The target is the mitochondrial Cx9C motif-containing protein 4 from the saccharomyceta fungi, or possibly one domain of it. The binder, a nanobody, sits on a site made of helices and neighbouring loops.

Target sequence: MGLQDDLRTNPPCHPRACAIQDCLTKNNYNEAKCDKLIDALYECCQAFYEKNGEQAKTVSCPKPDLLRLKIKQRKEGQ

Starting nanobody: EVQLLESGGGEVQPGGSLRLSCAASGFTVKYLVLSWYRQAPGKQREWVSTIFLFDNTQYAESVKGRFTISRDNAKNTLYLQMSSLRAEDTAVYYCAKIKGGNWVPTVDSAQYWGQGTLVTVKP

In silico complex, binder last:
Amino acid sequence: MGLQDDLRTNPPCHPRACAIQDCLTKNNYNEAKCDKLIDALYECCQAFYEKNGEQAKTVSCPKPDLLRLKIKQRKEGQ
Amino acid sequence: EVQLLESGGGEVQPGGSLRLSCAASGFTVKYLVLSWYRQAPGKQREWVSTIFLFDNTQYAESVKGRFTISRDNAKNTLYLQMSSLRAEDTAVYYCAKIKGGNWVPTVDSAQYWGQGTLVTVKP
Repeated sequence: MGLQDDLRTNPPCHPRACAIQDCLTKNNYNEAKCDKLIDALYECCQAFYEKNGEQAKTVSCPKPDLLRLKIKQRKEGQ
Repeated sequence: EVQLLESGGGEVQPGGSLRLSCAASGFTVKYLVLSWYRQAPGKQREWVSTIFLFDNTQYAESVKGRFTISRDNAKNTLYLQMSSLRAEDTAVYYCAKIKGGNWVPTVDSAQYWGQGTLVTVKP
């Protein structure tokens, strides 16, 4: 389903976090094979904070400062 | 193939501290939801703490401020730092891997369990 649906789950972004876990299980815990799903989670987390403010919380997402760092690191690793 | 191996239990004085470890094999602890539970003699197993993705944490009210859950992804190990220990903390402590779609802190949420490590707080 789309981003708006994933923002409305409890906890928010939960389906994208679960997708990472499913991907790791299916791929012998090879994180590199799950990179697109990790990026998809970060996209949901960005939207979550844009919509709800940076004081909002979900256990599916890094805190805003860490989220920014993780996204920066992934762009630089390209 | 999935294994969880707890260690670090022992006897401790009231007010003392212990650090429990849970070595994981057959899966990586990164991006997964992991928990500690405990079972006191004659009691049902109860939830203690959960660590989520990105080290978001939750604690049972009875341990808030005294226990800290953490993990080391490089060592593939989950930890529980216990401080200000009390007699009622005496229990066998278990680590658990939590089912991907079920992040509610109940015993039914656990997918795999370790064998447990005994913590005894002297009276």

Residues are numbered sequentially along each chain, not by an antibody scheme. At the start, the nanobody's CDR1 loop meets the target around Q21, L24, Y29 and E31. CDR2 covers target A17, L41, Y42 and the loop from V59 to P62, while CDR3 lays W103 against target P11, H14, A17 and V59. All structures and outcomes here are computed, not measured. Each variant is compared with the baseline, the best design so far.

## Variant 1: K30D

Versus the starting baseline, the K30D variant is predicted to be the weaker binder. Binder K30 forms a salt bridge with target E31, whereas aspartate finds no lasting partner, and binder T28 also loses touch with target Y29. Replacing a complementary charge with a like one probably explains the loss.

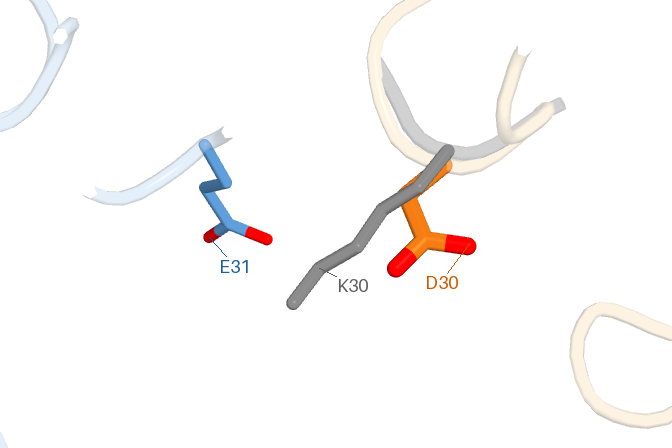
K30D beside target E31, with the old side chain gray, the new one orange and the target residue blue. Each close-up shows one of several predicted models, with close polar atoms joined by dashes; a bond that most other predictions lack is treated as absent in the text.

## Variant 2: Y31L

The Y31L mutant looks like an improvement in the prediction and becomes the baseline. Tyrosine touches target I20, L24, E31 and I38 and hydrogen-bonds to E31; leucine keeps only the packing against L24 and E31. Elsewhere, binder L32, N56 and Q58 gain contacts with target Y29, T58 and V59 respectively, while binder F54 leaves target S60. The smaller side chain may let the nanobody settle better overall.

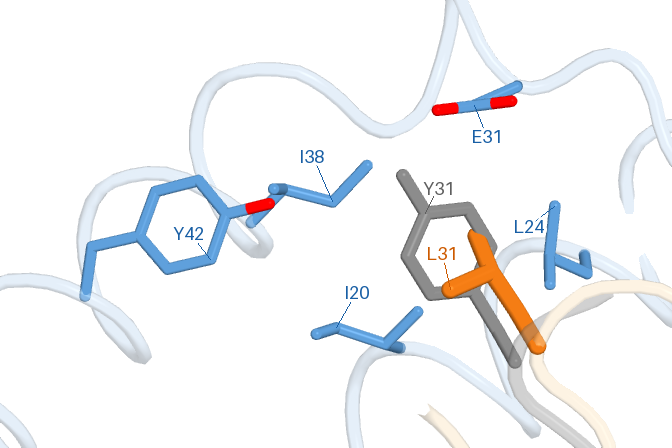
Y31L with target I20, L24, E31, I38 and Y42.

## Variant 3: F52Y

Our model suggests that F52Y has little effect on recognition of the target, so the baseline stays. Either ring rests on target V59, and the added hydroxyl finds no target partner. Small shifts may offset each other: binder L31 gains a backbone hydrogen bond to target Q21, while binder L32 and Q58 lose packing.

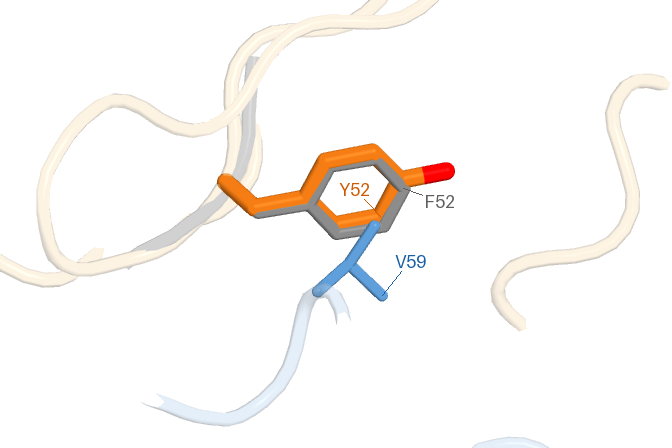
F52Y beside target V59.

## Variant 4: L32F+M53 substitution (L53M)

Versus the baseline, L32F+L53M is predicted to bind more strongly, and both mutations carry forward. Binder F32 keeps target Q21 and Y29 and adds L24. Binder M53 reaches target I20 and Q21 as well as the A17 that leucine touches. Fuller coverage of this helix by a broad ring and a flexible nonpolar chain seems to outweigh binder N56's lost contacts with target T58 and V59. Neither mutation can be credited alone.

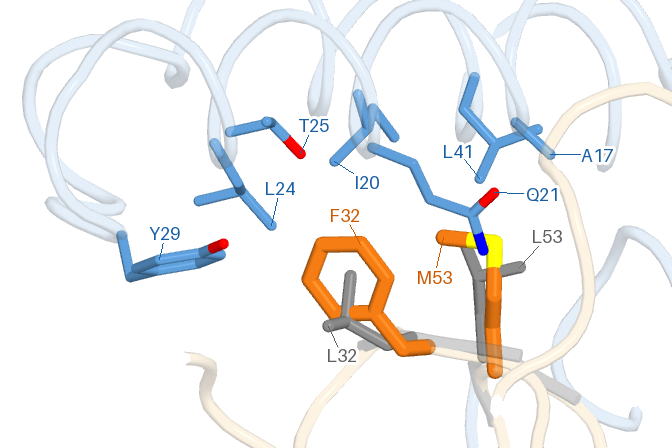
L32F+L53M with target A17, I20, Q21, L24 and Y29.

## Variant 5: F32E+G101N

As modelled, the F32E+G101N mutant looks like a step backward. Glutamate stays against target Y29 and hydrogen-bonds to it, but gives up the ring's contacts with target Q21 and L24. Binder position 101 only grazes target H14 and C18 either way. Lost nonpolar packing at position 32 is the likelier cause, though it is not isolated.

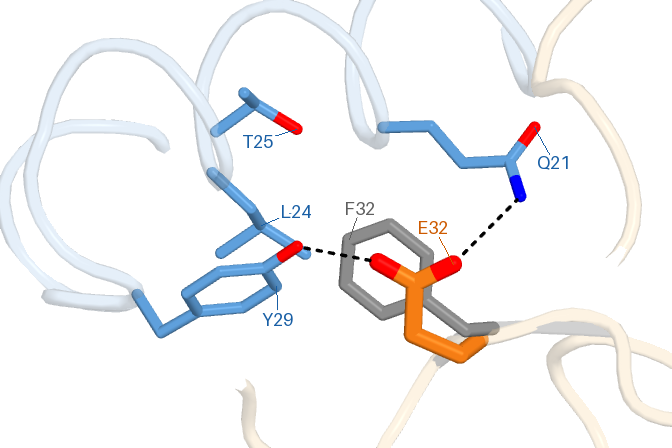
F32E with target Q21, L24, T25 and Y29.

## Variant 6: F52Y

Our model suggests that F52Y, now on the updated baseline, again leaves recognition about the same, and it is not kept. Tyrosine meets target V59 just as phenylalanine does, so the shared ring appears to be what matters.

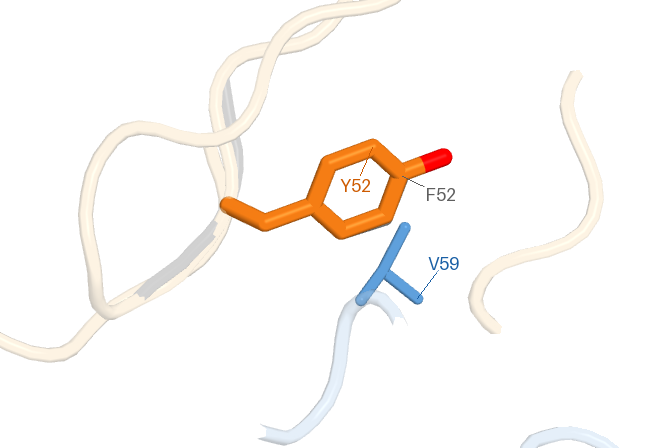
F52Y next to target V59.

## Variant 7: G101H

Versus the baseline, G101H is expected to be an equally good binder, so glycine stays. Histidine, like glycine, only brushes target H14 and C18. Its extra bulk apparently neither helps nor obstructs.

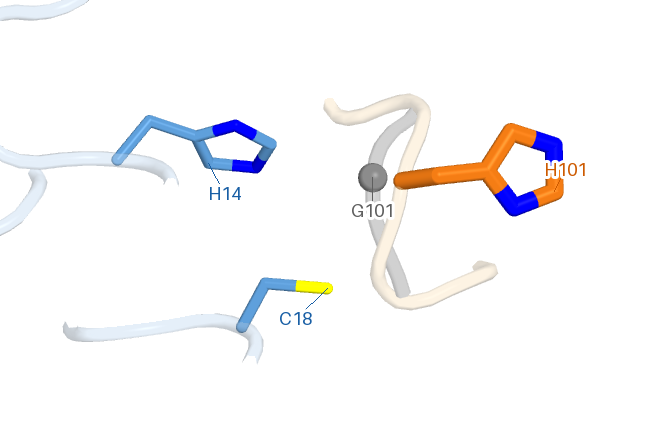
G101H with target H14 and C18.

## Variant 8: F27L+F52W

Honestly, the F27L+F52W mutant looks like a large step backward in the prediction. Binder L27 still meets target Y29. Binder W52 keeps target V59 and extends to H14, while binder W103 loses target A17 and V59. The larger ring may crowd W103 off its patch, a cost that new backbone hydrogen bonds elsewhere do not seem to repay.

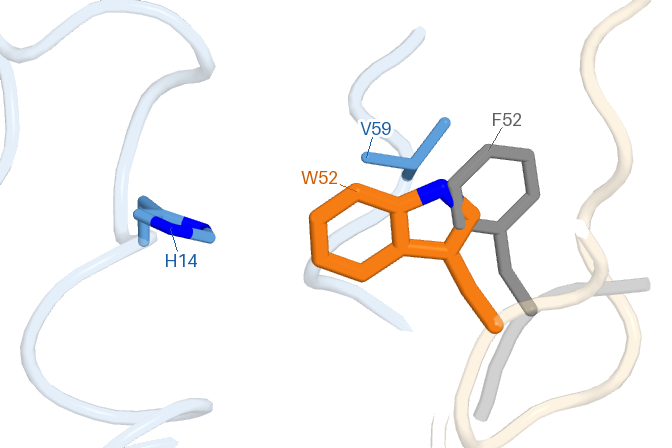
F52W with target H14 and V59.

## Variant 9: F27M+L31H+W103M

Our model suggests that F27M+L31H+W103M severely hinders recognition of the target. Binder M27 retains target Y29, and binder H31 keeps leucine's contacts while adding a hydrogen bond to target E31. Binder M103 holds target H14 and V59 but trades A17 for P11. Losing tryptophan's broad ring is a plausible cause, as is placing a polar histidine against target L24, but the effects cannot be separated.

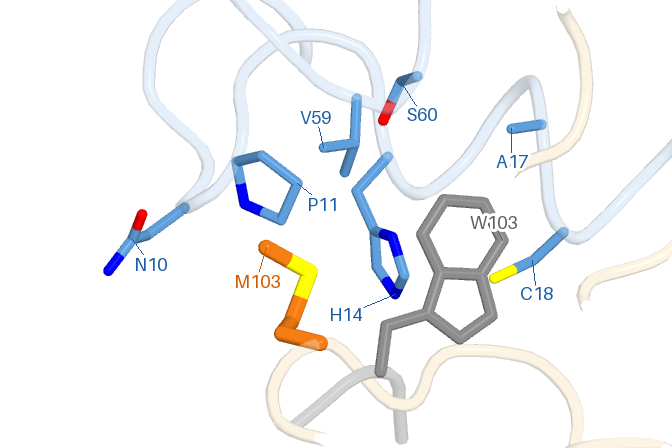
W103M with target P11, H14, A17, C18 and V59.

## Variant 10: T28V+N56W

Versus the baseline, T28V+N56W is predicted to bind about equally well and is not kept. Valine touches target Y29 as threonine does. Binder W56 preserves the hydrogen bond to the target's C61 backbone, adds one to the T58 backbone, and lies against K57, V59 and K63. Meanwhile, binder K30 and M53 lose some packing. Added contacts do not necessarily make a better interface.

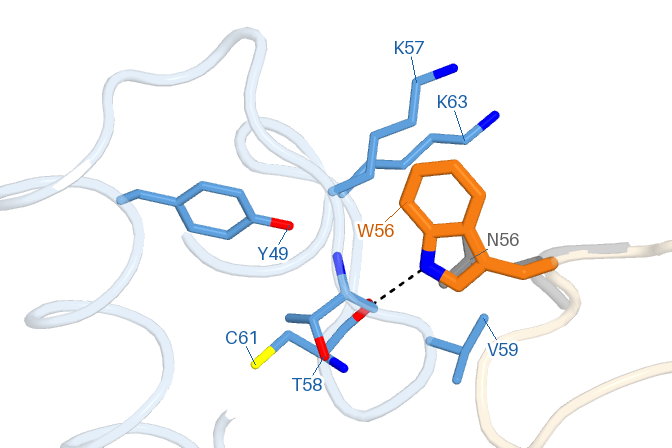
N56W with target K57, T58, V59, C61 and K63.

## Variant 11: L31H+W103S

The L31H+W103S mutant looks like a major setback in the model. Histidine again adds a hydrogen bond to target E31. Serine abandons tryptophan's patch on target H14, A17 and V59 and merely skims N10 and P11. Uncovering that patch is the simplest explanation, although L31H, shared with variant 9, may contribute.

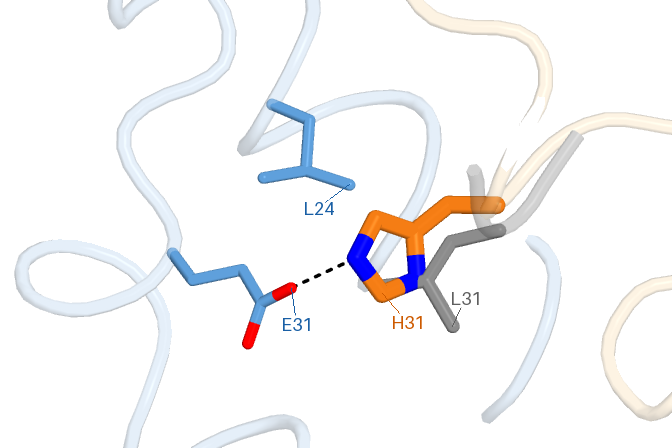
L31H with target L24 and E31.

## Variant 12: F52W

Our model suggests that F52W alone hinders recognition of the target. Tryptophan still meets target V59, and binder W103 even gains target P11, so the contacts do not explain the loss. Together with variant 8, the result hints that this ring is too large for the position.

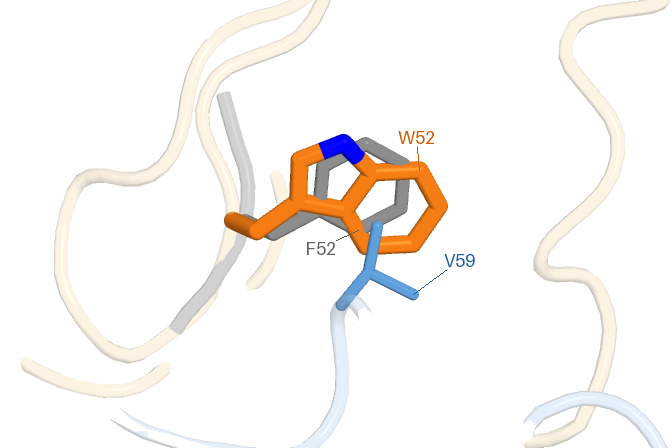
F52W beside target V59.

## Variant 13: F32T+F54L+N56T

Versus the baseline, F32T+F54L+N56T is predicted to be a much weaker binder. Binder T32 loses target L24 and scarcely reaches Q21 and Y29. Binder L54 keeps target L41, Y42 and P62 but loses S60 and C61. Binder T56 retains the bond to the target's C61 backbone and adds contact with V59. Removing the two aromatic rings probably does most of the harm.

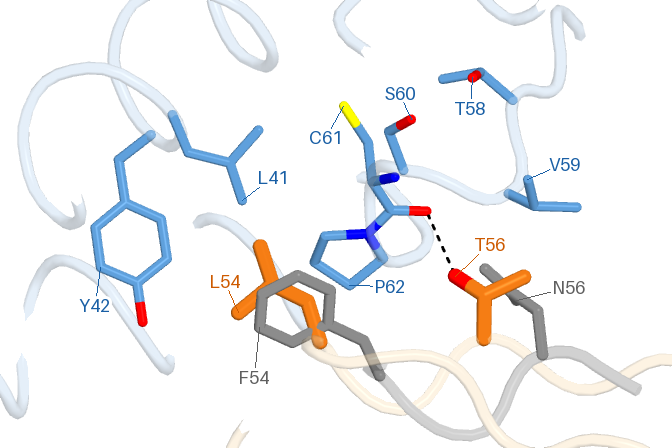
F54L+N56T with target L41, Y42 and the loop from T58 to P62.

## Variant 14: N56A+G101R+W103Y

As computed, the N56A+G101R+W103Y mutant looks like a step backward. Alanine touches target V59 but loses the hydrogen bond to the C61 backbone. Arginine reaches target C18 and forms a salt bridge with D22, while tyrosine exchanges target A17 for P11. The new charge pair apparently cannot make up for the lost bond and smaller ring, though its own effect is unknown.

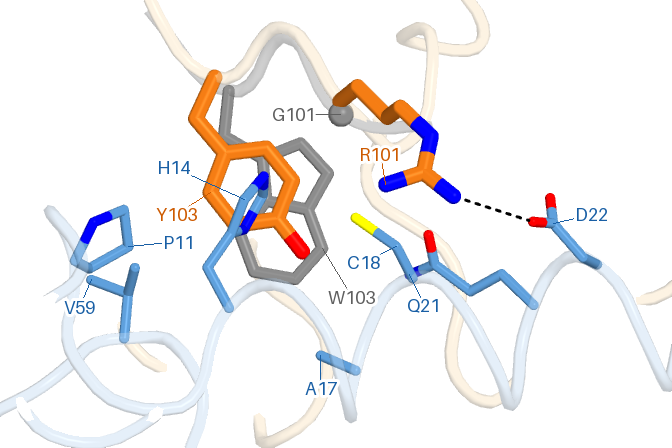
G101R+W103Y with target P11, H14, A17, C18, D22 and V59.

## Variant 15: F52Y+G100L+V104E

Our model suggests that F52Y+G100L+V104E enhances recognition of the target, and all three mutations join the baseline. Where binder G100 hardly meets the target, leucine rests against target Q21 and D22, and binder W103 gains target C18. Binder Y52 keeps target V59, and binder position 104 makes no persistent contact before or after. G100L, which seems to fill a gap beside the helix, is the likeliest contributor, but no variant isolates it.

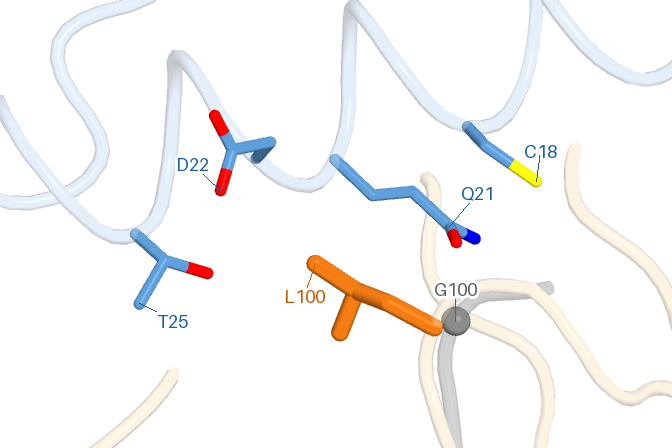
G100L with target C18, Q21, D22 and T25.

## Variant 16: M53E

Versus the new baseline, M53E is predicted to be the weaker binder. Glutamate hydrogen-bonds to target Q21 but loses methionine's contact with target I20, and binder L31 loses its backbone bond to Q21. Despite gains at binder N56 and L100, a charge probably suits this largely nonpolar spot poorly.

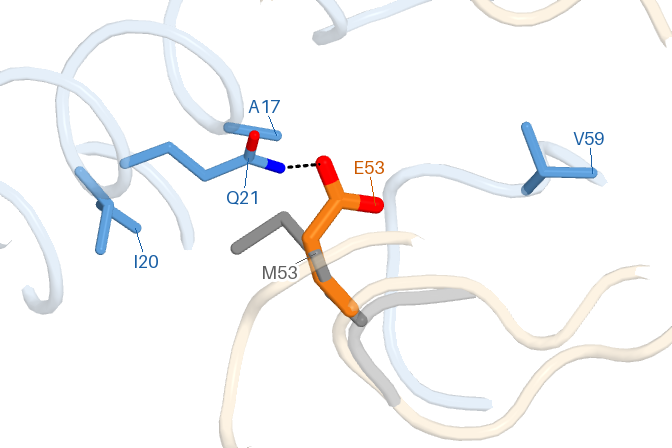
M53E with target A17, I20, Q21 and V59.

## The final design

The best design combines Y31L+L32F+F52Y+L53M+G100L+V104E. It is predicted to bind far better than the start, and its interface is modelled with confidence.

Final nanobody: EVQLLESGGGEVQPGGSLRLSCAASGFTVKLFVLSWYRQAPGKQREWVSTIYMFDNTQYAESVKGRFTISRDNAKNTLYLQMSSLRAEDTAVYYCAKIKLGNWEPTVDSAQYWGQGTLVTVKP

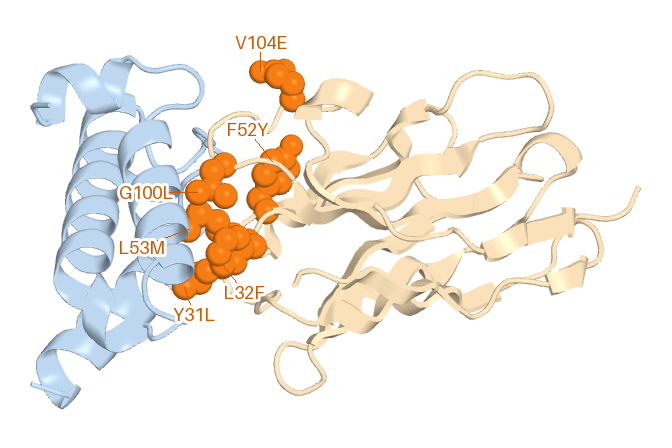
The final complex, with the target pale blue, the binder pale orange and the mutated side chains as orange spheres.

## What this target wants

The predictions favor nonpolar coverage of the target surface from A17 to Y29, supplied by binder L31, F32, M53 and probably L100. Two aromatic residues appear to anchor the rest: binder F54 against target L41, Y42 and S60 to P62, and binder W103 against target H14, A17, C18 and V59. Binder position 30 favors a positive charge opposite target E31, and position 52 takes phenylalanine or tyrosine. Binder positions 28, 56 and 101 tolerate at least some substitutions.

The predictions argue against acidic residues at binder positions 30, 53 and probably 32, and against tryptophan at 52. Every variant that shrinks binder F32, F54 or W103 also fares worse, though always alongside other mutations. In these models, a new hydrogen bond or salt bridge does not repay the loss of that packing.